# Recognition of a DUF2922 protein by an antibody Fv

The target is a DUF2922 domain-containing protein from Lactobacillaceae: MAKKVLKLVFKNAKEKSKMITIADPKEGLSKEVVQESMTKIAATKAFTKDEVVLYDSVDSAKYYTTQADEIFDNEAE

The starting antibody Fv: VH: QVQLQESGPGLVKPSETLSLTCTVSGSSLDIYFWHWVRQPPGKGLEGLGVILPGGLPHYNSALMSRVTISKDNSKSQVSLKMSSLTAADTAVYYCARQHLPRGIDVWGQGTTVTVSS VL: DIQMTQSPSSLSASLGDRVTISCSASQGIDGDLNWYQQKPDGTVKLLIYYADDLESGVPSRFSGSGSGTDYTLTISSLQPEDIATYYCQQRNIIPYTFGGGTKLEIK

In silico complex, binder last:
Amino acid sequence: MAKKVLKLVFKNAKEKSKMITIADPKEGLSKEVVQESMTKIAATKAFTKDEVVLYDSVDSAKYYTTQADEIFDNEAE
Amino acid sequence: QVQLQESGPGLVKPSETLSLTCTVSGSSLDIYFWHWVRQPPGKGLEGLGVILPGGLPHYNSALMSRVTISKDNSKSQVSLKMSSLTAADTAVYYCARQHLPRGIDVWGQGTTVTVSS
Amino acid sequence: DIQMTQSPSSLSASLGDRVTISCSASQGIDGDLNWYQQKPDGTVKLLIYYADDLESGVPSRFSGSGSGTDYTLTISSLQPEDIATYYCQQRNIIPYTFGGGTKLEIK
């Protein structure tokens, strides 16, 4: 069975990636819904760690799907 | 000061739908994550789901078919609906605010929900 | 979802004791681990975030450590007000998940 995660990718104020990862994302998410959520997170500029704004700009949103197709399984009897 | 107040029925029958409301004062809804967390009697905390800025929800995988979380910015309310209740859903239900970097920084007092015939 | 396993499930200790509570994740969580304190009246507060950062207003006797899958909460000198149940929570992947809790009592 395929496993899917949604990664919301931001850049911090030092241009390093900061991600929010969501397991088993809801089916049918639109670009508009995801982009609005990320834009609101980035707009605050108030969320810092060690004086670096963590969610400074929106970079991308990506699905990552992992699938394992069995060739054999010695424990299947 | 930020205050979160849960409200809803204290007693609900099996197979019915639970509807809870969290009224938020002293905080914007839009830039925080908002959680519902429950605790069955004598047991640990269980996250039910979260709603992100812009209204993007995500649910505990074991419960996702029965749970809906929404928010209404104009009423400063975060809502939980849970269908197909059983006795196992008896718990204290909390709403909670997440500060994105630090985690859940404000908790409601909790509201007790009993599912019984 | 990432499973969080706490040990012990309950603990009795004397005032002034050093107390440690362990939390283990089913996969690496890269230090995205929080500790919460739930008082007997049900109120919950954040103690530690990012494994070892102390929340404002939390006494310095509380500390956290760990990396990868294994994390620890330490109370250096147990005080009467530390009677509570302690929960870890991973914040690496949504949904964020809690450990089963550690109930701390004073002998």
């Amino acid at each position: 069975m395929a496993k899917k995660v949604l990664k919301l990718v931001f850049k911090n104020a030092k241009e390093k990636s900061k991600m929010i990862t969501i397991a088993d994302p809801k089916e049918g998410l639109s670009k508009e819904v995801v982009q609005e959520s990320m834009t609101k997170i980035a707009a605050t500029k108030a969320f810092t760690k060690d004086e670096v704004v963590l969610y400074d700009s929106v970079d991308s949103a990506k699905y990552y799907t992992t699938q394992a197709d069995e060739i054999f399984d010695n424990e299947a009897e | 000061q930020v205050q979160l107040q849960e409200s809803g029925p204290g007693l609900v029958k099996p197979s019915e739908t639970l509807s809870l409301t969290c009224t938020v004062s002293g905080s914007s809804l839009d830039i925080y994550f908002w959680h519902w967390v429950r605790q069955p009697p004598g047991k640990g905390l269980e996250g039910l789901g979260v709603i992100l800025p812009g209204g993007l929800p995500h649910y505990n995988s074991a419960l996702m078919s029965r749970v809906t979380i929404s928010k209404d910015n104009s009423k400063s309310q975060v809502s939980l609906k849970m269908s197909s209740l059983t006795a196992a859903d008896t718990a204290v239900y909390y709403c909670a605010r997440q500060h994105l970097p630090r985690g859940i920084d404000v908790w409601g007092q909790g509201t007790t929900v009993t599912v019984s015939s | 979802d990432i499973q969080m396993t706490q040990s012990p499930s309950s603990l009795s200790a004397s005032l002034g004791d050093r107390v440690t509570i362990s939390c283990s994740a089913s996969q690496g969580i890269d230090g995205d681990l929080n500790w919460y304190q739930q008082k007997p009246d049900g109120t919950v507060k954040l103690l530690i975030y990012y494994a070892d950062d102390l929340e404002s207003g939390v006494p310095s006797r509380f500390s956290g450590s760990g990396s990868g899958t294994d994390y620890t909460l330490t109370i250096s000198s147990l005080q009467p007000e530390d009677i509570a149940t302690y929960y870890c929570q991973q914040r690496n992947i949504i949904p964020y998940t809690f450990g089963g809790g550690t109930k701390l009592e004073i002998k």

The site spans target strands (Leu6, Leu8, Lys18 and Ile20 to Ala23), a helical face (Val33 to Thr44) and loops bearing Phe47, Lys49, Leu54 and Tyr55. Numbering runs sequentially along each chain; antibody residues are marked VH or VL, and unmarked residues belong to the target.

All structures and binding outcomes here are predictions, with no affinity measurements behind them. Each design is compared with the baseline, the best design up to that point.

## VH p.Ile31Arg and p.Pro53Leu

VH Ile31 in CDR-H1 rests on Thr44 and Phe47, while VH Pro53 in CDR-H2 meets Lys40 and Ile41 and hydrogen-bonds to Ser37 through its backbone. Replacing both is predicted to diminish binding. The model yields no reliable arrangement of the complex, so contacts cannot explain the loss.

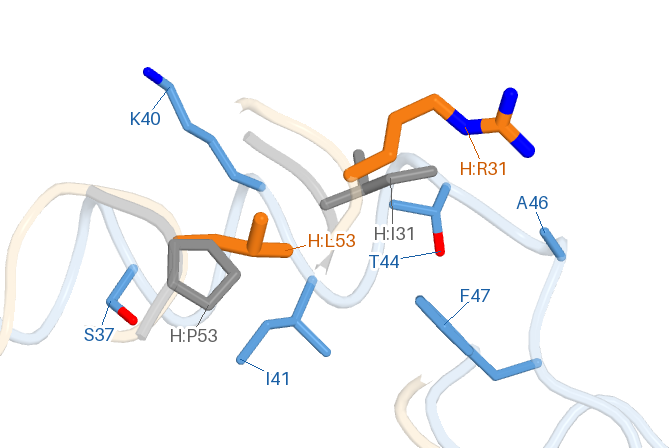
VH p.Pro53Leu and p.Ile31Arg near Ser37, Lys40, Thr44 and Phe47, with old side chains gray, new ones orange and target residues blue. In every panel, a dashed line is a polar contact in that particular model; the text follows the consensus of the predictions, so the two can differ.

## VH p.His58Phe with VL p.Asp32Glu and p.Ile93Val

VH His58 in CDR-H2 touches Ile22 and hydrogen-bonds to the Ala23 backbone. VL Asp32 in CDR-L1 has no lasting partner, and VL Ile93 in CDR-L3 lies against Thr21 and Ala23.

Together the mutations are predicted to boost binding, and they enter the baseline. VH Phe58 gives up the hydrogen bond but reaches Leu6 as well as Ile22, a plausible benefit on this nonpolar surface. VL Val93 keeps both neighbours, VL Glu32 grazes Lys18, and VH Phe33 gains Ile20.

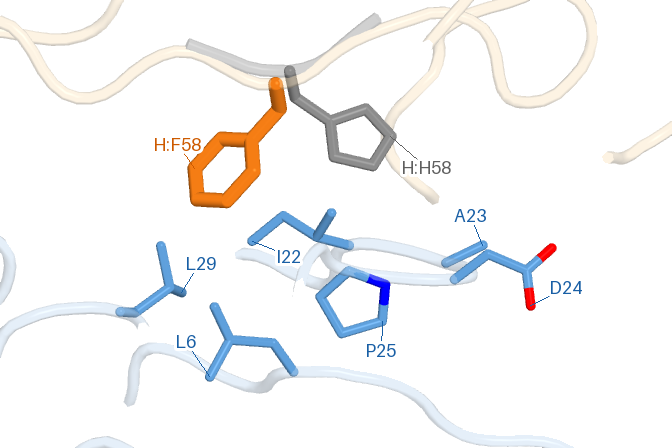
VH p.His58Phe beside Leu6, Ile22 and Ala23.

## VH p.Ile31Leu, p.Leu56Asn and p.Pro101Glu

In the baseline, VH Ile31 touches Thr44, VH Leu56 in CDR-H2 covers Val33, Val34 and Ser37, and VH Pro101 in CDR-H3 meets Phe47 and Leu54. This design is predicted to be severely damaging.

VH Leu31 retains Thr44, but VH Asn56 trades the valines for a hydrogen bond to Ser37, and VH Glu101 exchanges Leu54 for Thr48. Polar groups probably make poor substitutes on these hydrophobic patches.

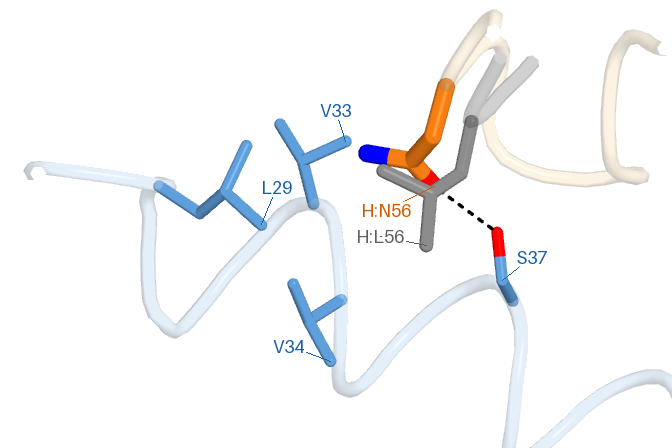
VH p.Leu56Asn near Val33, Val34 and Ser37.

## VH p.Phe58His with VL p.Val93Ile

These mutations restore the original residues, replacing VH Phe58 on Leu6 and Ile22 and VL Val93 on Thr21 and Ala23. Binding is predicted to diminish.

The Ala23 hydrogen bond returns, while contacts with Leu6 and Ile20 disappear. Since VL Glu32 is still present, it cannot alone account for the earlier gain.

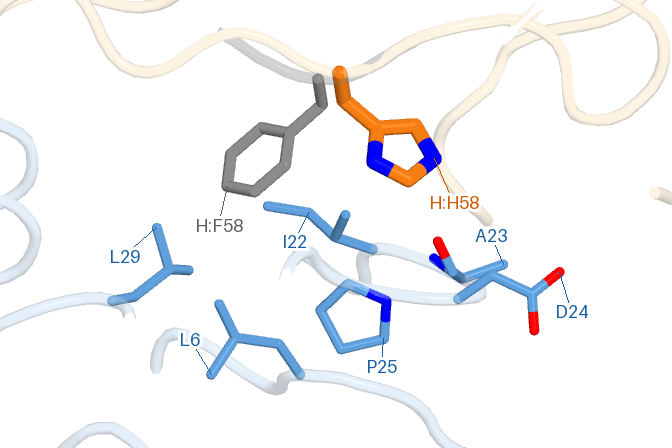
VH p.Phe58His beside Leu6, Ile22 and Ala23.

## VH p.Leu100Pro and p.Arg102Lys

Within CDR-H3, VH Leu100 contacts Ile41, Phe47 and Tyr55, whereas VH Arg102 has no persistent target contact. The pair is predicted to be advantageous and is carried forward.

VH Pro100 keeps only Phe47, and VH Lys102 remains unengaged. However, VH Pro101 gains Thr48 and VL Glu32 forms a salt bridge with Lys18. Consecutive prolines may hold the loop in a useful shape, although neither mutation is tested alone.

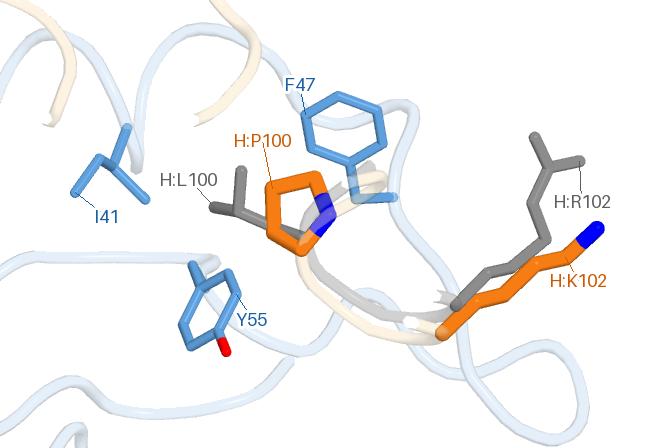
VH p.Leu100Pro and p.Arg102Lys, shown with Ile41, Phe47 and Tyr55.

## VH p.Ile31Asp and p.Pro53Ile

VH Ile31 now only brushes Thr44 and Phe47; VH Pro53 sits against Ser37, Lys40 and Ile41. Changing them is predicted to be damaging.

VH Asp31 is similarly peripheral. VH Ile53 preserves the proline's contacts and adds Phe47, which VH Tyr32 loses. The proline's backbone constraint may matter more than extra reach.

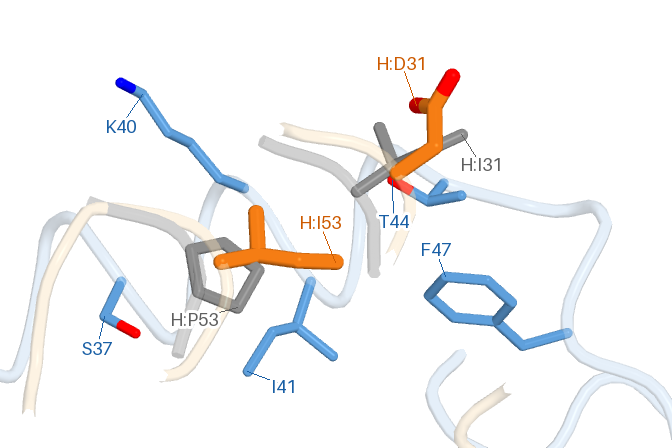
VH p.Pro53Ile and p.Ile31Asp near Ser37, Lys40, Ile41 and Phe47.

## VH p.Tyr32Phe with VL p.Arg91Glu

VH Tyr32 in CDR-H1 leans on Phe47, and VL Arg91 in CDR-L3 has no steady partner on the target. The design is predicted to boost binding and becomes the baseline.

VH Phe32 keeps Phe47, VL Glu91 makes no regular contact, and VH Pro101 shifts from Phe47 to Lys49. The contacts offer no clear explanation, though added negative charge might suit a site flanked by lysines.

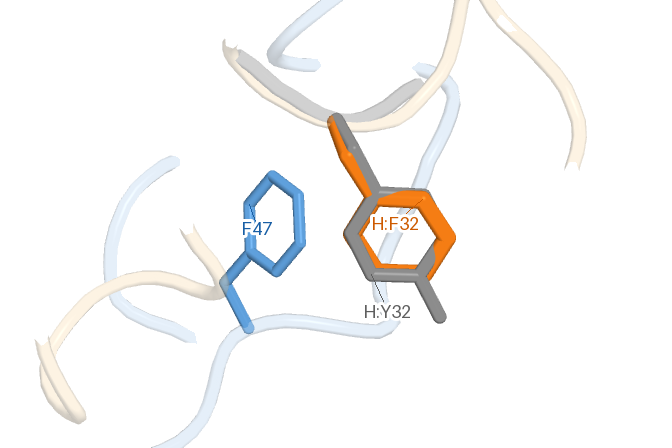
VH p.Tyr32Phe beside Phe47.

## VH p.Asp30Asn and p.Ile31Asp

VH Asp30 in CDR-H1 forms a salt bridge with Lys40, and VH Ile31 contacts Thr44 and Phe47. The combination is predicted to diminish binding.

Neutral VH Asn30 leaves Lys40 and merely skims Thr44. VH Asp31 keeps Thr44, but both it and VH Phe32 lose Phe47. Moving the charge along by one position apparently fails to replace the salt bridge.

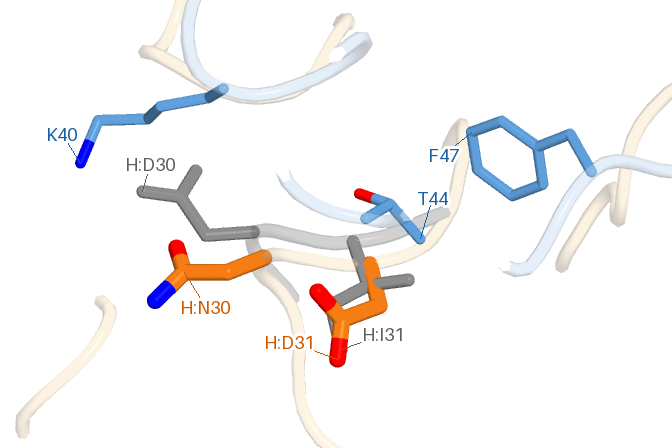
VH p.Ile31Asp and p.Asp30Asn near Lys40, Thr44 and Phe47.

## VH p.Pro53Tyr and p.Pro100Phe with VL p.Ile94Tyr

VH Pro53 engages Ser37 and Ile41, and VH Pro100 meets Phe47 and Tyr55. VL Ile94 in CDR-L3 touches Ile22 and pairs backbone to backbone with Thr21 and Ala23. Aromatics at all three positions are predicted to be damaging.

VH Tyr53 adds Lys40 and Thr44, VH Phe100 swaps Phe47 for Ile20 and Ile41, and VL Tyr94 preserves the pairing. Yet VH Asp30 loses its salt bridge and VH Ile31 its contacts, suggesting that the bulk displaces CDR-H1.

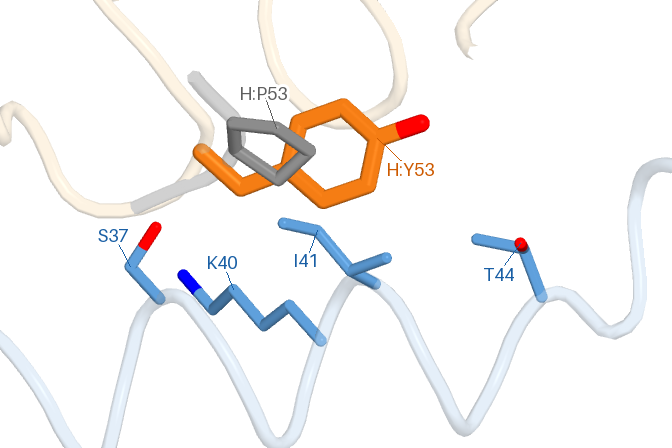
VH p.Pro53Tyr near Ser37, Lys40, Ile41 and Thr44.

## VH p.Pro100Tyr with VL p.Ile94Thr and p.Pro95Val

VH Pro100 lies against Phe47 and Tyr55, VL Ile94 follows the strand from Thr21 to Ala23, and VL Pro95 grazes Ala23. These mutations are predicted to diminish binding sharply.

VH Tyr100 hydrogen-bonds to Tyr55 and reaches Ile20, but Phe47 loses contact with VH positions 31, 32 and 100. VL Thr94 maintains the backbone pairing, while VL Val95 disengages. Removing two prolines may unsettle both CDR3 loops.

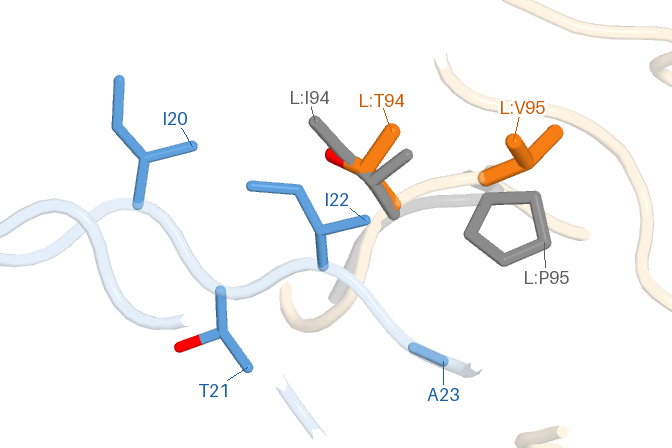
VL p.Ile94Thr and p.Pro95Val along Thr21, Ile22 and Ala23.

## VH p.Ile31Asp and p.Gln98Asn

VH Ile31 rests on Thr44 and Phe47; VH Gln98 in CDR-H3 has no stable target contact. The pair is predicted to be tolerated, with no clear gain, so the baseline stands.

VH Asp31 touches only lightly, and VH Asn98 stays unengaged. VH Phe33 takes over Phe47 from VH Phe32, and VH His99 hydrogen-bonds to the Ala46 backbone, perhaps compensating.

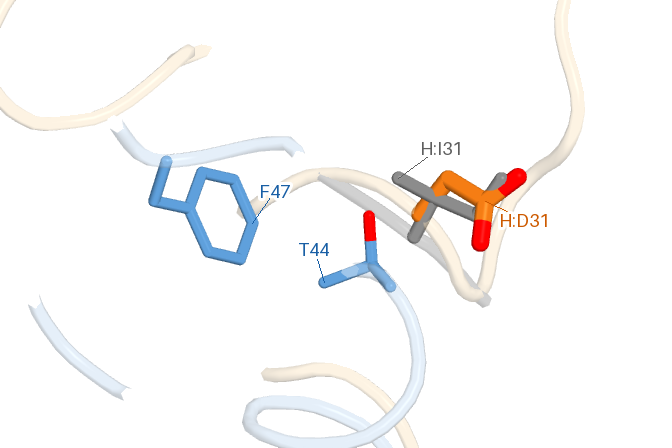
VH p.Ile31Asp beside Thr44 and Phe47.

## VH p.Leu52Trp and p.Gly54Trp

In CDR-H2, VH Leu52 contacts Ile41 and VH Gly54 just reaches Lys40. Two tryptophans here are predicted to diminish binding.

VH Trp52 extends to Leu8 and Ile20, and VH Trp54 covers Lys40, Ile41 and Thr44. The VH Asp30 salt bridge and VH Ile31 contacts vanish, so the rings probably crowd CDR-H1 off the helix.

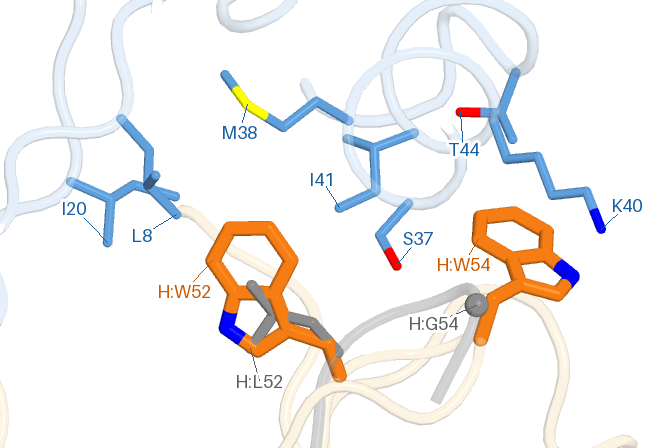
VH p.Leu52Trp and p.Gly54Trp among Leu8, Ile20, Lys40, Ile41 and Thr44.

## VH p.Ile31Asp with VL p.Glu55His

VH Ile31 again starts on Thr44 and Phe47, while VL Glu55 in CDR-L2 lacks a consistent target partner. Predicted binding is essentially unchanged, and neither mutation is kept.

VL His55 makes no lasting contact, VH Asp31 touches lightly, and VH Phe33 and VH His99 adjust as they did with VH p.Gln98Asn. Aspartate thus seems acceptable at VH position 31, which points to VH p.Pro53Ile and p.Asp30Asn as the likelier causes of the earlier losses.

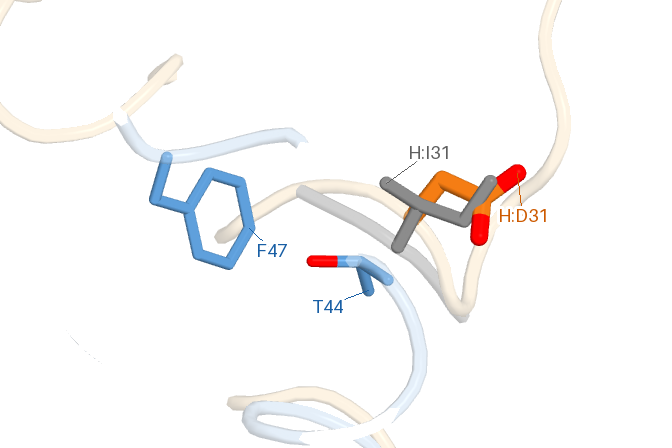
VH p.Ile31Asp shown with Thr44 and Phe47.

## VH p.Leu56Ile with VL p.Tyr50Arg

VH Leu56 covers Val33, Val34 and Ser37, and VL Tyr50 in CDR-L2 lies against Lys49. The design is predicted to be highly damaging.

VH Ile56 retains the same partners. VL Arg50 still touches Lys49 but brings positive charge close to both it and Lys18, making repulsion the likeliest explanation.

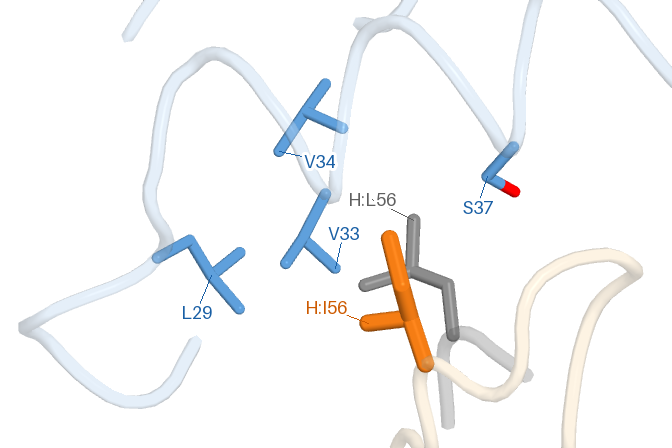
VH p.Leu56Ile near Val33, Val34 and Ser37.

## VH p.Leu52Ala with VL p.Tyr50Phe

VH Leu52 sits on Ile41, and VL Tyr50 on Lys49. Trimming both is predicted to diminish binding.

VL Phe50 keeps Lys49, but VH Ala52 scarcely reaches Ser37 and Ile41, and VH Ile31 loses its contacts. With tryptophan also appearing in a poorer design, VH position 52 may need an intermediate size.

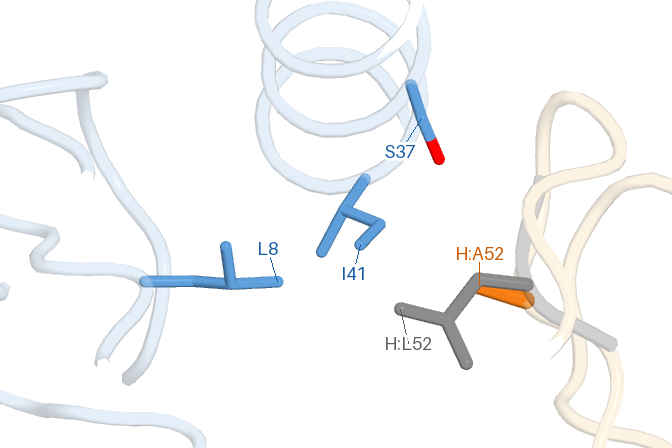
VH p.Leu52Ala near Leu8, Ser37 and Ile41.

## VH p.Phe32Asn and p.Phe58Asp with VL p.Asp53Glu

VH Phe32 meets Phe47, VH Phe58 spans Leu6 and Ile22, and VL Asp53 in CDR-L2 forms a salt bridge with Lys49. These mutations are predicted to be damaging.

VL Glu53 preserves the bridge. VH Asn32 hardly touches Phe47, VH Asp58 loses Leu6, and VH Phe33 leaves Ile20 and Ile41. New backbone hydrogen bonds to Ser37 apparently cannot offset the lost hydrophobic packing.

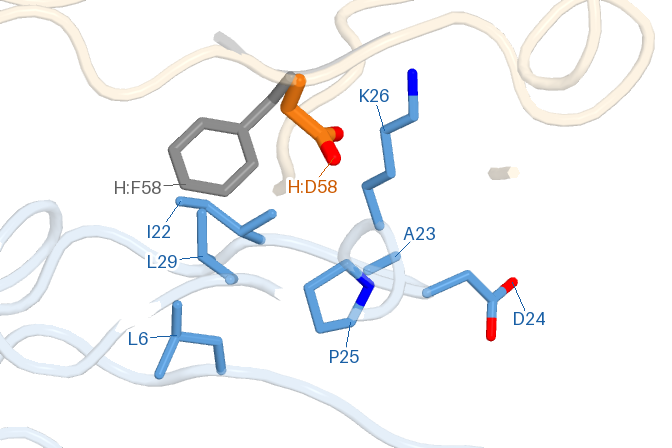
VH p.Phe58Asp beside Leu6 and Ile22.

## VH p.His99Tyr and p.Pro100Leu

In CDR-H3, VH His99 touches Phe47, and VH Pro100 touches Phe47 and Tyr55. Binding is predicted to diminish when both are replaced.

VH Tyr99 adds Ala46, and VH Leu100 exchanges Tyr55 for Ile41. Although VL Asp52 gains a salt bridge with Lys49, CDR-H1 loses its hold on Lys40 and Phe47. The result again fits a preference for proline at VH position 100.

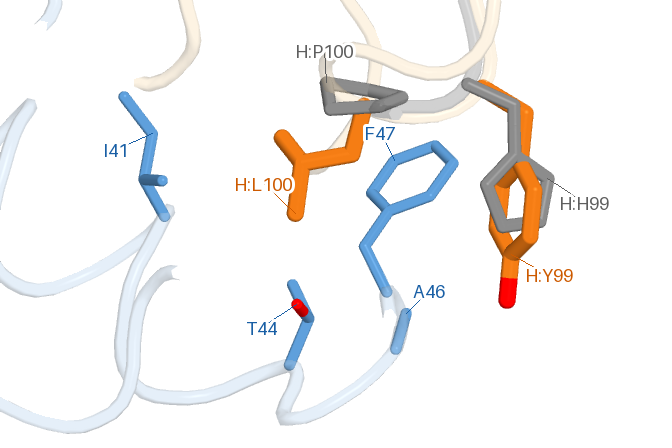
VH p.Pro100Leu and p.His99Tyr near Ile41, Ala46 and Phe47, with the old binder overlaid on the new pose.

## The resulting Fv

The best design overall: VH: QVQLQESGPGLVKPSETLSLTCTVSGSSLDIFFWHWVRQPPGKGLEGLGVILPGGLPFYNSALMSRVTISKDNSKSQVSLKMSSLTAADTAVYYCARQHPPKGIDVWGQGTTVTVSS VL: DIQMTQSPSSLSASLGDRVTISCSASQGIDGELNWYQQKPDGTVKLLIYYADDLESGVPSRFSGSGSGTDYTLTISSLQPEDIATYYCQQENVIPYTFGGGTKLEIK

It carries VH p.Tyr32Phe, p.His58Phe, p.Leu100Pro and p.Arg102Lys, with VL p.Asp32Glu, p.Arg91Glu and p.Ile93Val. Its interface is modelled with confidence, and it is predicted to bind far better than the starting Fv.

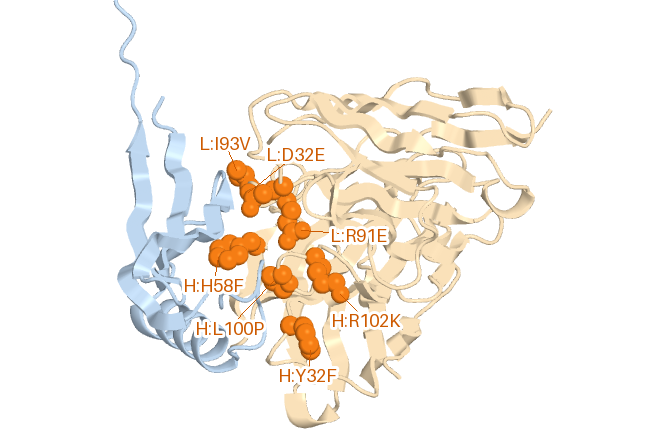
The final complex, with the target pale blue, the binder pale orange and side chains that differ from the start as orange spheres.

## What the target asks of a binder

The predictions favor hydrophobic coverage: VH Phe58 on Leu6 and Ile22, VH Phe33 and VH Leu52 on Ile41, VH Leu56 on Val33 and Val34, and VH Phe32 and VH Pro100 on Phe47. Prolines at VH positions 53, 100 and 101 appear useful, while VL Ile94 pairs with the target strand through its backbone.

Around this surface, they favor acidic partners for the lysines: VH Asp30 for Lys40, VL Glu32 for Lys18 and VL Asp53 for Lys49. VH position 31 is more permissive, accepting isoleucine or aspartate.

Because mutations come in groups, individual roles remain inferences. Still, the predictions disfavor positive charge near Lys18 and Lys49, polar replacements on hydrophobic patches, and large rings at VH positions 52 to 54 or 100, where added contacts repeatedly accompany losses in CDR-H1.